The target is a DUF86 domain-containing protein from Paenibacillaceae.

Target sequence: MYQVNREAIRRRLDAVPELAGALRELAERWSGTTLEGLAQERALHLAAEIVTDVGSDLIDGFFMRDAASYGDIVDIIAEEGVIGGDLAAGFRELAEVRGQLVRSYTEWPRHRLHPLTAWLADGLERFAREVNAYLERELGPFVAK

Starting minibinder: GVEERIERLAVELAALKALSSAAYRLVSELAARRRRRRRRDDDFSDMENSPENREYQRARARSFALQIRLQGVRFELYDIFKREGLDEKIPLLA

In silico complex, binder last:
């Protein structure tokens, strides 16, 4: 019944293993340098873009309600059962971080490790798994019937 | 007879697949344009009544309607294939 841009979703999710590795290394080896801070900012921004771009593709392809904000993208896919509540809570916070990085980047505390950095290393890998499980669950019939 | 009905539904199925592919490509193009515009704002509400958003929503609605029709033809053919013992034709519905 649905027409989903699976190739676009796959392309975004293919970026997750490398990004998750970078987030894990940042969290494990954080010493507060400028280079680490800039890498964290870029990694958090990329994580937000992956989650919201994949979320937007799901909203469009499954004809979900339209989003009012980046944070609402996360709420919608959680309401539809794509992701669980704990992922939704973390990604909602990530959407807020995206706003800070885009509009308030001169005030970002560059030398401090953000709690989401460690959380996202596993959170993004779980997101990829839960999105793929949703796609297998919801798109099946003329693969299956 | 049933053979004639299968042939008509197969022709309709092919036509609906082609229309659905074209509708999907249009939705994809409009979604990409809309997403590029959105990247500048966290609040999407100002775009909601724009001509660009209305075009996108119309394209979505058309794509959805075509998918409903396509799925209806698929299920009808599936039912016929099961009743007539033509299970080898079921993969053609994909």
């Amino acid at each position: 019944m649905y027409q989903v841009n699976r190739e676009a979703i796959r392309r975004r999710l293919d970026a997750v293993p490398e990004l998750a590795g970078a987030l894990r290394e940042l969290a494990e080896r954080w010493s507060g340098t400028t280079l680490e801070g800039l890498a964290q900012e870029r990694a958090l921004h990329l994580a937000a873009e992956i989650v919201t771009d994949v979320g937007s593709d799901l909203i469009d392809g499954f004809f979900m309600r339209d989003a009012a904000s980046y944070g609402d993208i996360v709420d919608i896919i959680a309401e539809e059962g794509v992701i669980g509540g704990d992922l939704a809570a973390g990604f909602r916070e990530l959407a807020e971080v995206r706003g800070q990085l885009v509009r308030s980047y001169t005030e970002w505390p560059r030398h401090r490790l953000h709690p989401l950095t460690a959380w996202l290393a596993d959170g993004l890998e779980r997101f990829a798994r839960e999105v793929n499980a949703y796609l297998e669950r919801e798109l099946g019939p003329f693969v299956a019937k | 007879g049933v053979e004639e009905r299968i042939e008509r539904l197969a022709v309709e199925l092919a036509a609906l697949k082609a229309l659905s592919s074209a509708a999907y490509r249009l939705v994809s193009e409009l979604a990409a344009r809309r997403r590029r515009r959105r990247r500048r704002d966290d609040d999407f509400s100002d775009m909601e009544n724009s001509p660009e958003n209305r075009e996108y929503q119309r394209a979505r609605a058309r794509s959805f309607a075509l998918q409903i029709r396509l799925q209806g033809v698929r299920f009808e053919l599936y039912d016929i294939f099961k009743r007539e013992g033509l299970d080898e034709k079921i993969p053609l519905l994909a």

Every structure and every effect on binding described here comes from computation, not from an experiment.

Is the predicted effect of the binder mutations Arg34Thr/Arg35Met/Arg74Lys on affinity positive, negative, or null? Negative, so the starting design remains the parent, the best design so far. In its first helix, Arg34 and Arg35 form salt bridges with the target's Asp66 and Asp57, although Arg35 also lies near the target's like-charged Arg12. In its second helix, Arg74 rests against target Phe142. Losing the salt bridges is a plausible cost, but the new design cannot be placed reliably on the target, and no single mutation can be blamed.

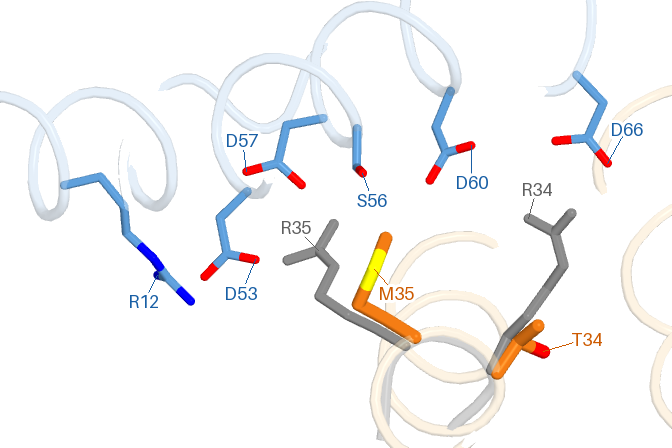
Arg34Thr/Arg35Met is overlaid on the parent's pose, with old side chains gray, new ones orange, and target residues including Arg12, Asp57 and Asp66 blue. In every panel, a dashed line is a polar contact in that particular model; the text counts only contacts that most of the models share.

What verdict would you give Tyr24Phe for binding the target? Favourable; predicted binding goes up, and this design becomes the parent. In the first helix, Tyr24 lay against target Gln3 and hydrogen-bonded to the backbone of Asn5. Without the hydroxyl, the ring contacts the target's Gln3, Val4 and Asn5. Broader packing seems to outweigh the loss of both that bond and one from binder Arg38 to the backbone of target Ala67.

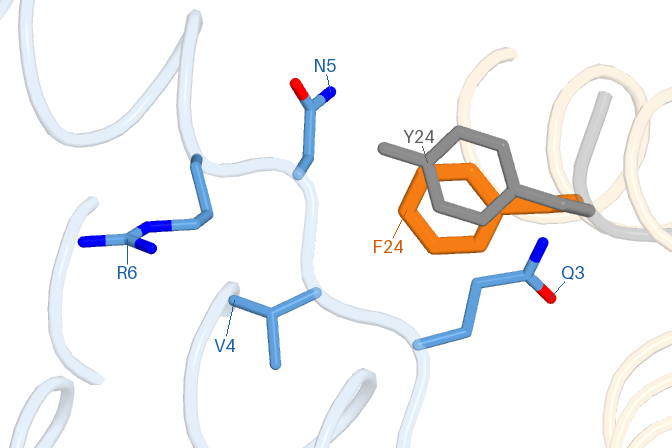
Tyr24Phe is shown with target Gln3, Val4, Asn5 and Arg6.

Does Phe24Met/Arg40Lys/Gln67Asp favour binding or disfavour it? The prediction disfavours it, and the parent stays. Met24 keeps target Gln3 and Asn5 but loses Val4, while Lys40, in the binder's loop, gives up a faint contact with target Arg103. In the second helix, Asp67 still touches target Met1 and adds a salt bridge to Lys145. Polar contacts also rearrange elsewhere, with binder Arg34 switching from target Asp66 to Asp60. Losing the ring may matter, but these effects cannot be separated.

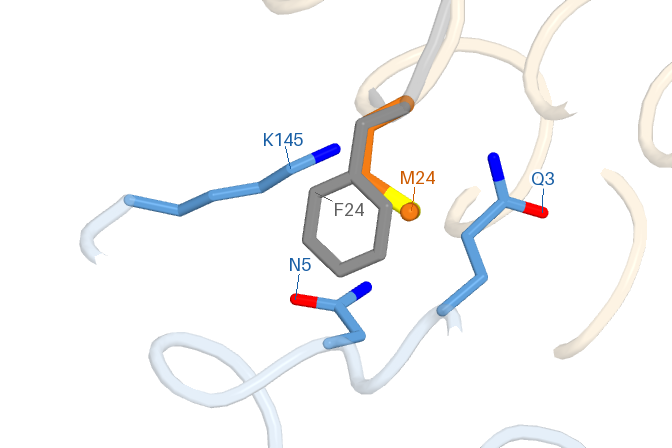
Phe24Met is shown with target Gln3, Asn5 and Lys145, with the old binder overlaid on the new pose.

Can you predict the consequence of Ser28Gln for target engagement? Probably no change: the computed binding is about the same, and the parent is kept. Ser28, in the first helix, only grazes target Asn5. The longer glutamine settles against it, but that contact alone appears to add little.

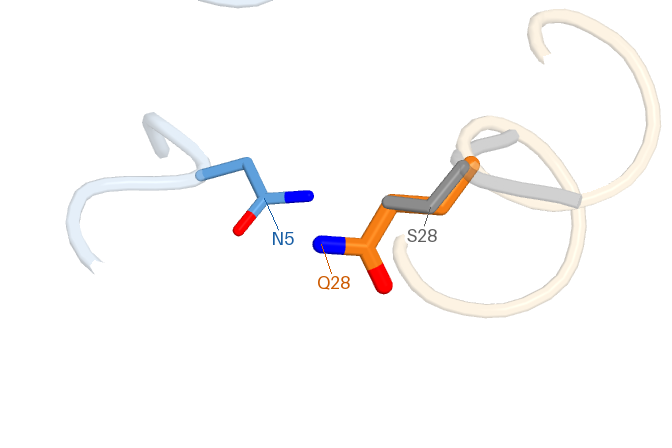
Ser28Gln is shown beside target Asn5.

So if you introduce Ala94Leu, does predicted binding go down? Yes, it drops, and alanine stays. This last residue of the binder lightly brushes target Phe142. A larger hydrophobic side chain could in principle cover more of that ring, but the design has no reliable modelled position on the target, so contacts cannot explain the result.

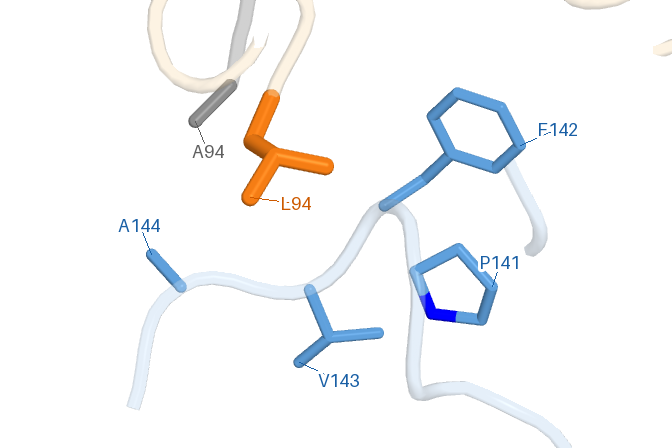
Ala94Leu is shown with target Pro141, Phe142, Val143 and Ala144.

If Phe24His were the only difference from the parent, would binding remain the same? No, it is predicted to decrease, so Phe24 is retained. Histidine touches target Gln3 and hydrogen-bonds to its backbone, but loses phenylalanine's contacts with Val4 and Asn5. As with tyrosine, a polar ring offering a hydrogen bond seems less useful here than a nonpolar ring lying along the target chain.

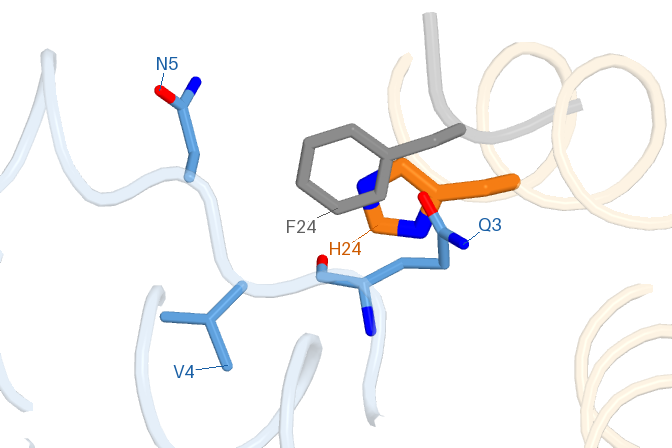
Phe24His is shown with target Gln3, Val4 and Asn5.

Is the modelled effect of Tyr56Lys on affinity positive, negative, or null? Negative, and the parent stands. Tyr56, in the second helix, both leans on target Asp60 and hydrogen-bonds to it. Lysine makes a salt bridge instead, and binder Arg60 gains one to the same aspartate. Farther away, binder Tyr78 and Leu93 lose contact with target Phe142. The added charge pairing may be too little to repay the lost packing.

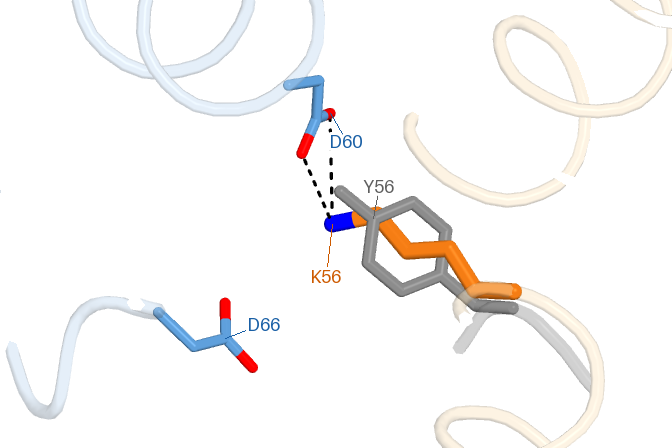
Tyr56Lys is shown with target Asp60 and Asp66.

What verdict would you give Gln71Tyr? Neutral; computed binding is about flat, and the mutation is not carried forward. Gln71, in the second helix, touches target Met1. Tyrosine keeps that contact, hydrogen-bonds to the Met1 backbone and reaches target Phe142. Meanwhile, binder Arg39 comes close to target Arg98, and repulsion between them may offset the gains.

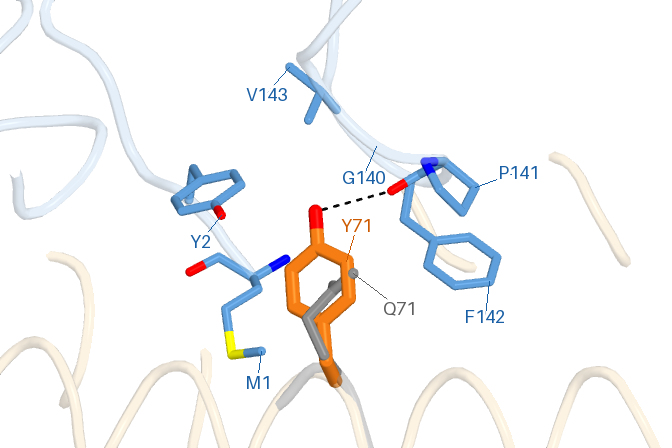
Gln71Tyr is shown with target residues including Met1, Tyr2 and Phe142.

Does Phe64Lys favour binding or disfavour it? It is predicted to favour it, and Lys64 joins the parent. Both side chains rest against target Phe63 from the second helix, which lysine can do through its long hydrocarbon stem. Binder Gln67 now reaches Phe63 too, while binder Gln71 loses target Met1. A slimmer side chain may let its neighbours fit better, though the contacts do not clearly explain the gain.

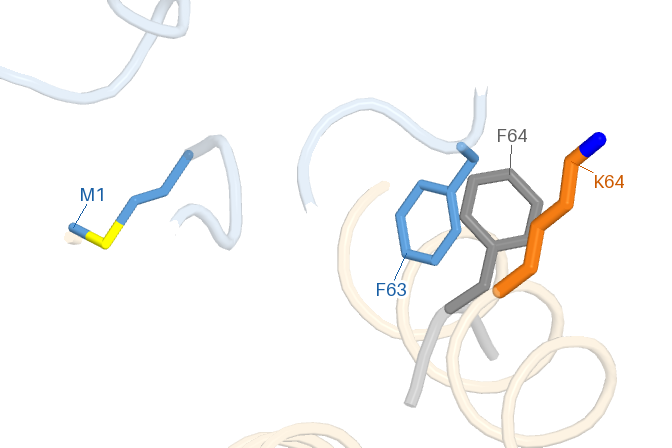
Phe64Lys is shown with target Met1 and Phe63.

What consequence would you predict for target engagement from Asn53Tyr? Probably weaker engagement, according to the calculation, so Asn53 stays. This second-helix residue had no lasting contact with the target. Tyrosine hydrogen-bonds to target Asp66, but binder Gln57 loses its own bond to that residue. Binder Arg40 also loses a backbone hydrogen bond to target Arg103, and Gln67 leaves target Phe63. The new bond appears to come at the expense of existing contacts.

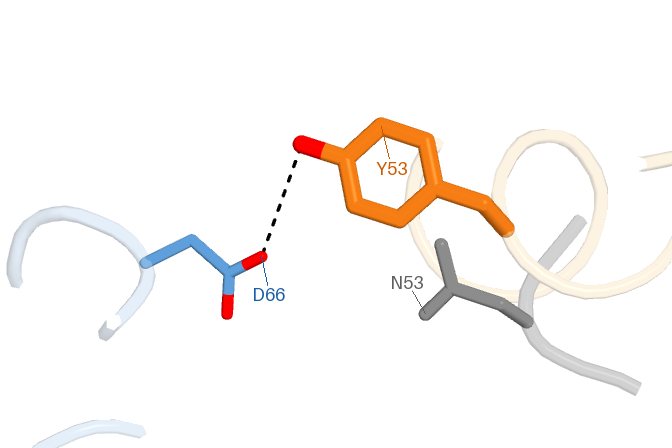
Asn53Tyr is shown beside target Asp66.

If you introduce Phe24Val/Arg40Ser/Phe44Val, does binding go down? Yes, it is predicted to drop, and the parent is unchanged. In the parent's model, Phe24 touches target Gln3, Val4 and Gly61, whereas Val24 meets Gln3 and Phe63. In the binder's loop, Arg40 hydrogen-bonded to target Val102 and Arg103, and Phe44 lay across target Ala67 through Tyr70, bonding backbone to backbone with Ala68. Neither smaller loop residue holds a stable contact. The binder shifts, and its Arg35 and Asp42 lose salt bridges to target Asp57 and Arg103. The large side chains probably act as anchors, though their separate shares are unknown.

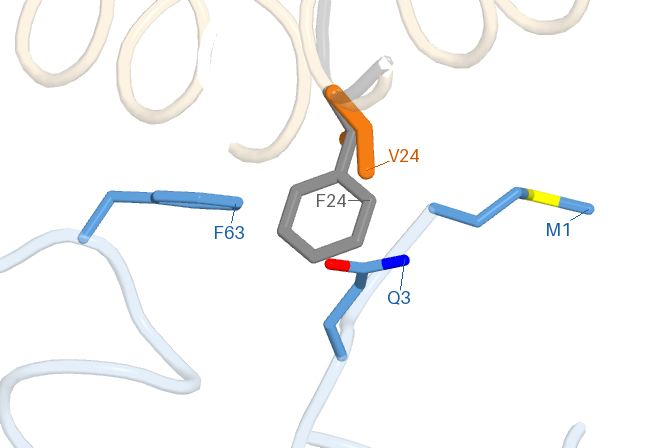
Phe24Val is shown with target Met1, Gln3 and Phe63, with the old binder overlaid on the new pose.

If Arg74Gln were the only difference from the parent, would binding remain the same? Yes, it is expected to stay about the same, so the parent is kept. Glutamine lies against target Phe142 as arginine did, and binder Ala94 gains contact with that ring. The positive charge at position 74 therefore seems dispensable.

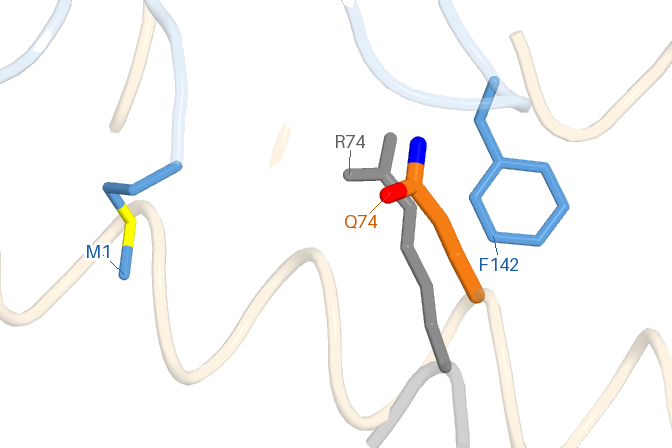
Arg74Gln is shown with target Met1 and Phe142.

Is the effect of Ser28Gln/Ser63Glu/Arg74Gln on predicted affinity positive, negative, or null? Positive, and all three mutations enter the parent. Gln28 touches and hydrogen-bonds to target Asn5, where serine had no stable contact. In the second helix, Glu63 and Gln74 keep their predecessors' contacts with target Phe63 and Phe142. Binder Gln71 and Ala94 pick up target Met1 and Phe142, while Arg35 leaves target Ser56. Since Ser28Gln and Arg74Gln were each neutral alone, Ser63Glu or the combination may be responsible, but Ser63Glu has not been tried by itself.

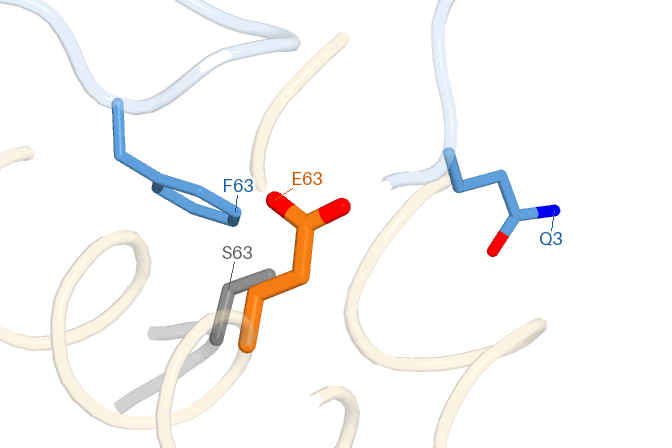
Ser63Glu is shown with target Gln3 and Phe63.

What verdict would you give Ser20Gln/Gln67Tyr for binding the target? Strongly favourable; predicted binding rises by a large margin, making this the parent. In the first helix, Ser20 only skimmed target Gln3, whereas Gln20 hydrogen-bonds to the backbone of Tyr2. Tyr67 keeps glutamine's hydrogen bond to target Gln3 and trades contact with Tyr2 for packing against Met1, Gln3 and Phe63. Binder Ser21 and Phe24 now meet target Tyr2, and Leu70 replaces Gln71 against Met1, although Arg60 leaves target Phe63. Together, the mutations seem to enclose the target's N-terminus more fully.

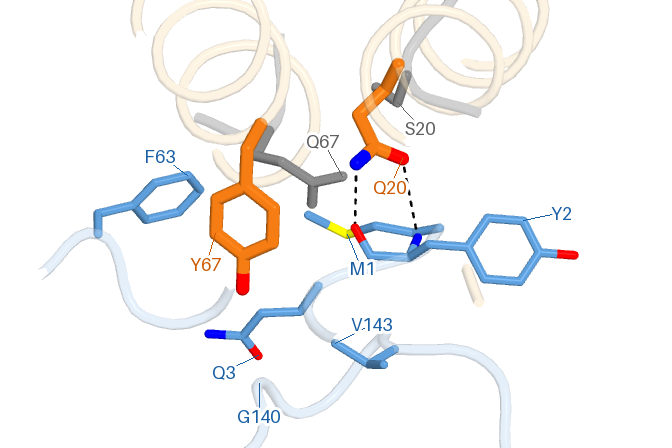
Ser20Gln/Gln67Tyr is shown with target residues including Met1, Tyr2, Gln3 and Phe63.

Does Phe24Ile favour binding or disfavour it? It heavily disfavours predicted binding, so Phe24 stays. The ring spanned target Tyr2 through Asn5, but isoleucine reaches only Gln3. Nearby, binder Gln20 and Gln28 lose their hydrogen bonds, and Ser21 loses target Tyr2. Hydrophobicity alone is apparently not enough: the flat ring may hold this stretch of the target where neighbouring binder residues can reach it.

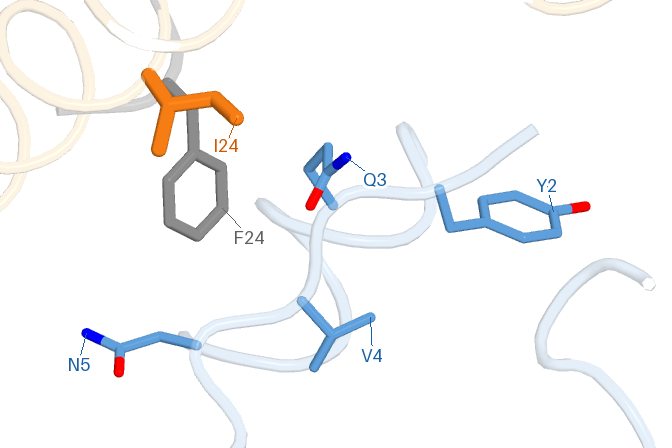
Phe24Ile is shown with target Tyr2, Gln3, Val4 and Asn5.

What would you predict Gln20Trp/Arg34Lys does to target engagement? Engagement is computed to be much weaker, and neither mutation is kept. Trp20 leans on target Gln3 but loses glutamine's bond to the Tyr2 backbone, and binder Ser21 and Phe24 also part from Tyr2. Lys34, though still positive, fails to keep arginine's salt bridge with target Asp66. Binder Arg60 takes over from Glu63 against target Phe63. Tryptophan's bulk and lysine's shorter reach could each contribute to the loss.

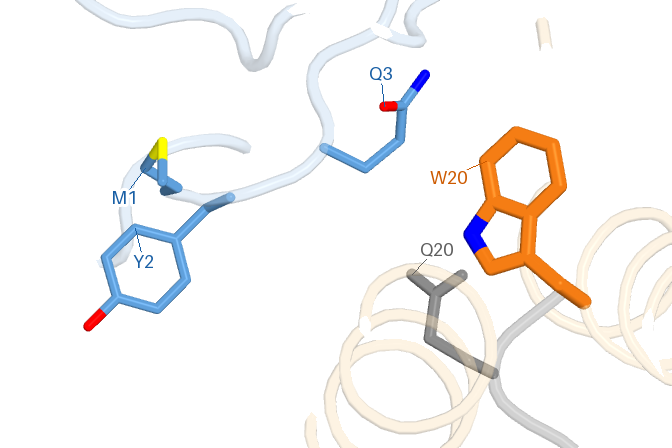
Gln20Trp is shown with target Met1, Tyr2 and Gln3.

The best design overall carries Ser20Gln/Tyr24Phe/Ser28Gln/Ser63Glu/Phe64Lys/Gln67Tyr/Arg74Gln. It is predicted to bind far better than the starting design, and its interface is modelled with confidence.

Final sequence: GVEERIERLAVELAALKALQSAAFRLVQELAARRRRRRRRDDDFSDMENSPENREYQRARAREKALYIRLQGVQFELYDIFKREGLDEKIPLLA

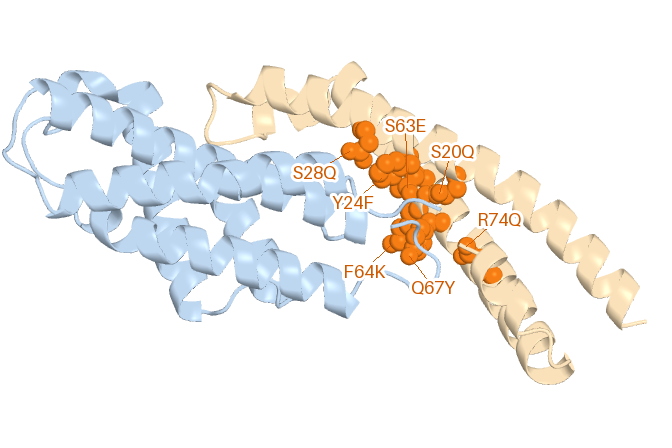
The final complex is shown with the target pale blue, the binder pale orange, and side chains that differ from the start as orange spheres.

The predictions favour a binder that wraps the target's N-terminus, from Met1 to Asn5. Phenylalanine at binder position 24 beats tyrosine, histidine and isoleucine, and designs with methionine or valine there, among other mutations, also fare worse. Around it, the favoured pairing is a glutamine at 20 that reaches the target backbone and a tyrosine at 67 that spans the N-terminus and target Phe63. Lysine is preferred to phenylalanine at 64, while Gln28, Glu63 and Gln74 are supported as a group.

Elsewhere, the favoured design sets binder Arg34, Arg35 and Arg60 against the target's acidic Asp53, Asp57, Asp60 and Asp66, backed by hydrogen bonds from binder Tyr56 and Gln57. Its loop offers Asp42 to target Arg98 and Arg103, and the aromatic Phe44 to the target surface around Ala67 through Tyr70. Binder Phe75, Tyr78 and Leu93 gather around target Phe142, with the small alanine preferred to leucine at 94. The predictions argue against shrinking the aromatic anchors at 24 and 44, stripping away the salt-bridging arginines, or adding a hydrogen bond or charge pair at the cost of existing packing.